The starting design is a 69-residue minibinder that lays two helices and an arginine-rich leading loop against its target, a carrier domain-containing protein from Campylobacter. The helices cover a largely hydrophobic surface, while the loop runs along acidic residues beside it.

Target sequence: MQSRITNLIIEIAKELKNSNNIDENSYLFGSNDALFDSVGLIEFIVELEEALYDEFGKDISLSDEKAMSQSRSPFISIKTLSNYIYKSLNE

Starting design: RRRRGRRLRELSPEERERVLMEKEREVIREGRRLRRRVMRLFADGDVEEAEEKADNAPFFMELVNELLQ

Every structure and binding outcome here comes from prediction, and none has been measured. Each step makes one binder mutation in the parent sequence, meaning the best design up to that point.

## Step 1: E30→Q

Does E30→Q damage the interface? No, binding is predicted to hold. In helix 1, glutamine rests against target D64 and M68 just as glutamate does, so the charge appears dispensable. A backbone hydrogen bond from binder G5 to target E50 disappears without evident cost. The parent sequence stays unchanged.

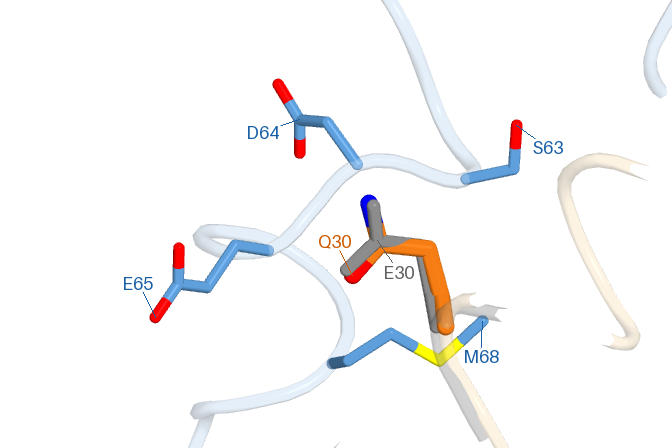
E30→Q is shown with the old side chain in gray, the new one in orange, and target S63, D64, E65 and M68 in blue. In every panel, a dashed line is a polar contact in that particular model; the description keeps to bonds found in a majority of the models.

## Step 2: E30→N

What is the binding outcome of E30→N? No meaningful shift is predicted. The shorter asparagine still touches target M68, and trades contact with target D64 for a hydrogen bond to the backbone of S63. Binder R7 also settles against target E47. These changes seem to balance, and E30 stays.

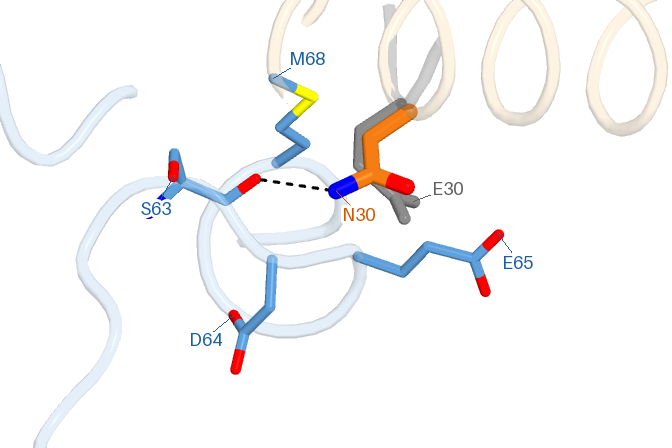
E30→N is shown beside target S63, D64, E65 and M68.

## Step 3: V19→I

Is the V19→I variant a stronger binder than the parent sequence? No, it is modelled as equivalent. This helix 1 position only grazes target V46 with either side chain, so the extra carbon apparently finds little to cover. V19 stays.

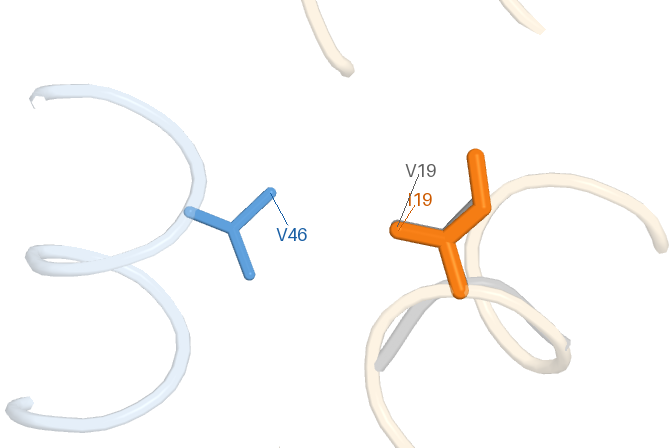
V19→I is shown near target V46.

## Step 4: R3→S

Does R3→S make the association less stable? No, computed stability is about the same. The loop arginine forms a salt bridge with target E50, which serine hardly reaches. Salt bridges on flexible loops often add little because water competes for the charges, which may apply here. R3 stays.

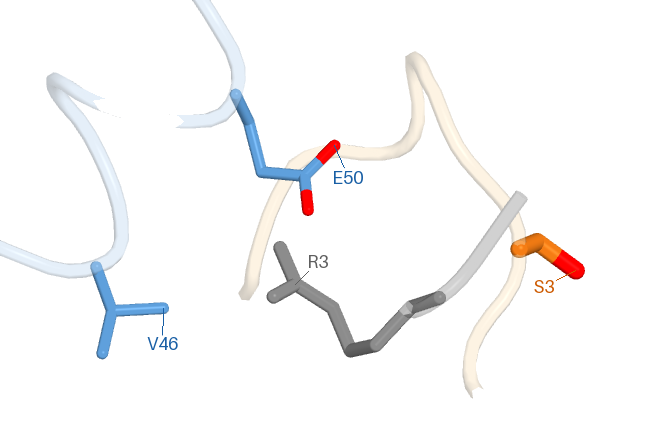
R3→S is shown with target V46 and E50.

## Step 5: K53→H

Does the K53→H variant lose or gain affinity? It is predicted to gain affinity. Lysine at this helix 2 position has no lasting contact with the target, whereas histidine lies against S69 in a target helix. A compact ring may settle there more readily than a long, mobile lysine. H53 joins the parent sequence.

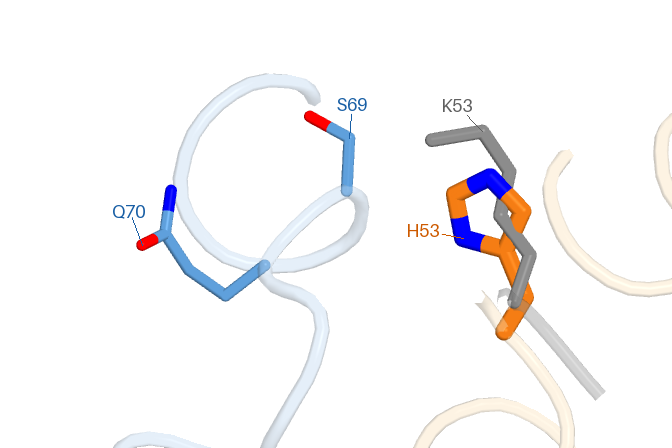
K53→H is shown beside target S69 and Q70.

## Step 6: F59→V

After F59→V, how well does the binder bind? Less well than before, the prediction suggests. From helix 2, phenylalanine reaches target loop residues F29, S73, F75 and I76, and valine retains only S73. Losing the aromatic and aliphatic partners probably leaves this hydrophobic patch poorly covered. F59 stays.

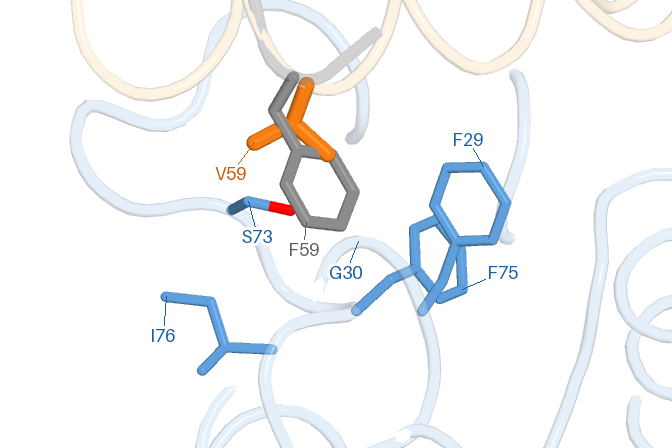
F59→V is shown among target F29, G30, S73, F75 and I76.

## Step 7: R9→I

Does R9→I harm the interface? No, binding is expected to hold. Although this loop arginine pairs with target E15 in the starting model, in the current parent it merely brushes target E47, as does isoleucine. There seems to be little to lose, and the mutation is not kept.

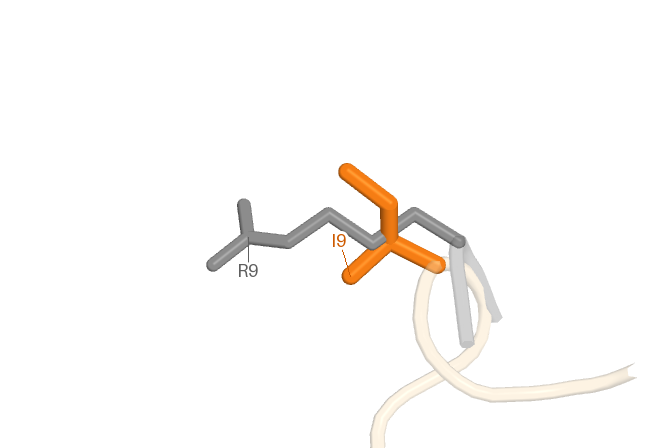
R9→I is shown with no target residue close enough to draw.

## Step 8: R7→K

What does R7→K do to binding? The prediction shows no meaningful shift. Arginine in the binder loop forms salt bridges with target E15 and E47 and also rests on E47. Lysine keeps only the E15 bridge, which suggests that a simpler charge pairing suffices here. R7 stays.

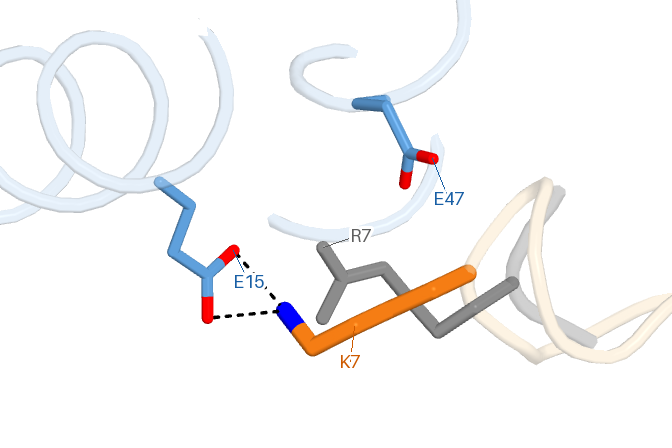
R7→K is shown with target E15 and E47.

## Step 9: E62→N

Does the E62→N variant bind more strongly than the parent sequence? No, the two are predicted to be equivalent. Glutamate in helix 2 leans on target F29, while the shorter asparagine scarcely meets it. That contact appears to contribute little, and E62 stays.

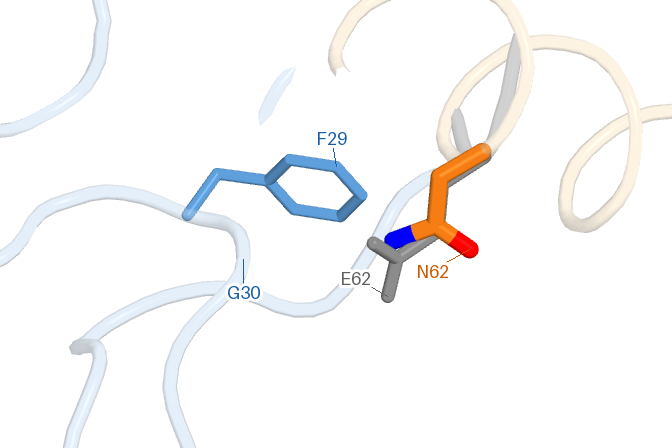
E62→N is shown near target F29 and G30.

## Step 10: F60→M

Does F60→M destabilize the association? No, the modelled association becomes far more stable. Phenylalanine in helix 2 contacts target M68, S73, P74 and F75, and methionine keeps all but P74.

Contacts also shift elsewhere. Binder E30 now meets target E65, binder L34 moves from target M68 to S69, and binder E66 gains a hydrogen bond to target S38. Binder E26 loses its hydrogen bond to target S61, and binder H53 no longer presses against target S69, though it hydrogen-bonds to that residue's backbone. Flexible methionine may let the helices seat better than a rigid ring allows, but the contacts alone do not explain so large a gain. M60 joins H53 in the parent sequence.

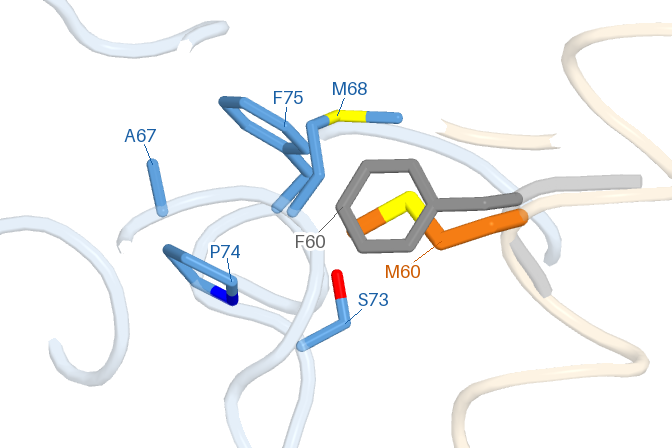
F60→M is shown among target A67, M68, S73, P74 and F75.

## Step 11: D55→P

Is affinity lost or gained with D55→P? Predicted affinity falls. Neither residue makes a consistent contact with the target, so contacts offer no explanation. Proline lacks the backbone NH needed for helical hydrogen bonding and may distort helix 2 beside binder N56, which does engage the target. D55 stays.

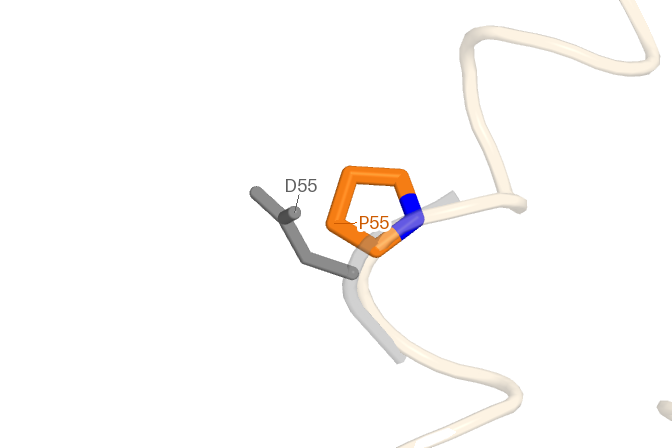
D55→P is shown with no target residue near enough to appear.

## Step 12: V27→Q

How well does the binder bind after V27→Q? It is predicted to bind far less well. Both side chains reach from helix 1 to target I42, but glutamine brings a longer, polar group to that hydrophobic spot, where it probably fits poorly. Binder L34 and H53 lose their contacts with target S69, and binder E62 leaves target F29, while binder N56 gains contact with target R72. This spread suggests that the helices shift. V27 stays.

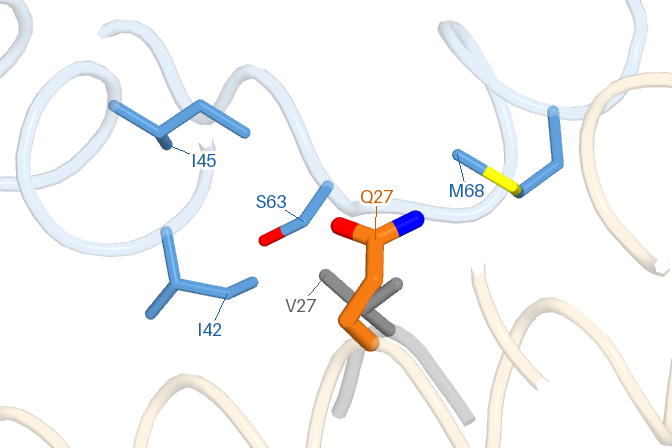
V27→Q is shown with target I42, I45, S63 and M68.

## Step 13: R3→F

Does R3→F weaken the interface? No, computed binding holds. Arginine lies against target E50 and forms a salt bridge with it, whereas phenylalanine only skims it. As with serine, losing the bridge seems to cost little, and the ring finds no new partner. R3 stays.

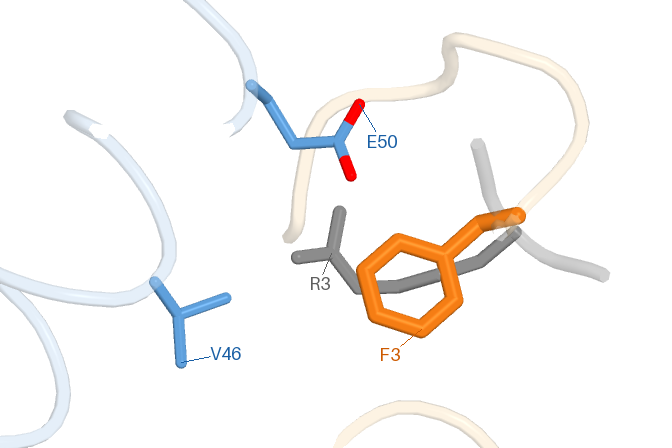
R3→F is shown near target V46 and E50.

## Step 14: R6→K

What is the effect of R6→K on binding? No meaningful change is expected. In the current parent, this loop arginine makes only glancing contact with target E50. Lysine does the same and preserves the charge, so little changes at the interface. R6 stays.

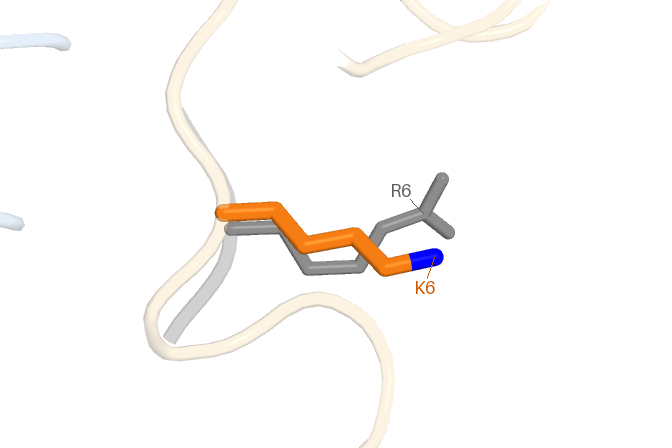
R6→K is shown without target residues, none being close enough to draw.

## Step 15: R3→D

Is the R3→D variant a stronger binder than the parent sequence? No, it is computed to be equivalent. Aspartate gives up the salt bridge and nearly all contact with target E50, and binder E66 loses a hydrogen bond to target S38. Tolerance of serine, phenylalanine and now a reversed charge implies that this side chain matters little. R3 stays.

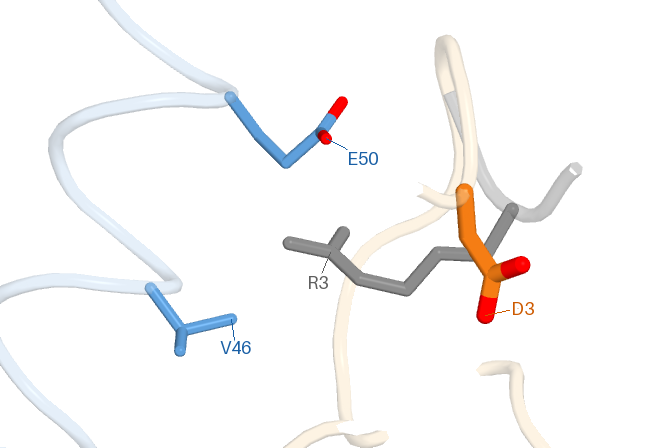
R3→D is shown beside target V46 and E50.

## Step 16: E52→K

Does E52→K make the complex less stable? No, predicted stability is about the same. Either side chain at this helix 2 position only just reaches target S71, so the charge reversal probably has no close partner to affect. E52 stays.

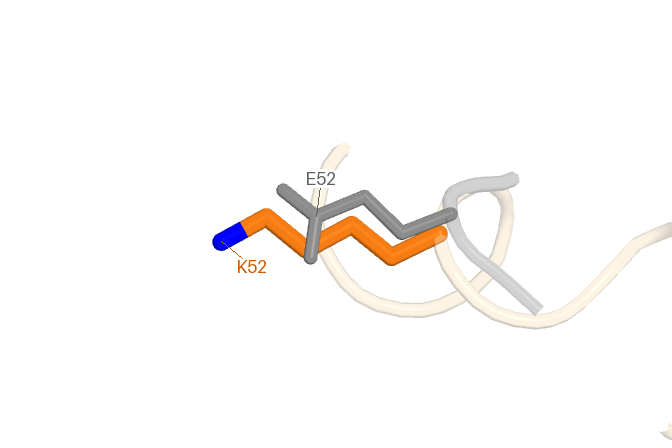
E52→K is shown near target S71.

## The resulting design

The best design carries K53→H and F60→M. It is predicted to bind far better than the starting design, and its interface is modelled with confidence.

Final sequence: RRRRGRRLRELSPEERERVLMEKEREVIREGRRLRRRVMRLFADGDVEEAEEHADNAPFMMELVNELLQ

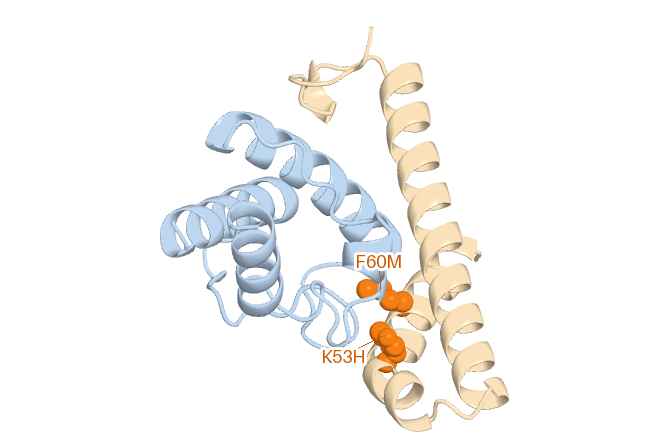
The whole final complex is shown with the target in pale blue, the binder in pale orange, and the changed side chains, H53 and M60, as orange spheres.

## What this target wants

The predictions favor a hydrophobic core whose side chains suit their sites in size and shape. That means a small nonpolar binder V27 against target I42, an aromatic binder F59 across target F29, F75 and I76, and a flexible binder M60 against target M68 and F75. Nearby, histidine is favored over lysine at binder position 53, facing target S69.

Binder L20, L63 and L67 extend the modelled core along the target helix from S38 to V46. Around it, binder R16 and K23 pair with target E43 and E49, and binder N56 and E66 hydrogen-bond to the target backbone. No step mutates these positions, so their importance is inferred from contacts alone.

The substitutions tried at binder loop positions 3, 6, 7 and 9, and at helix positions 19, 30, 52 and 62, each make little predicted difference. The changes to avoid, by these predictions, are a longer polar side chain at position 27, a small one at 59, a return to phenylalanine at 60, and proline within helix 2 at 55.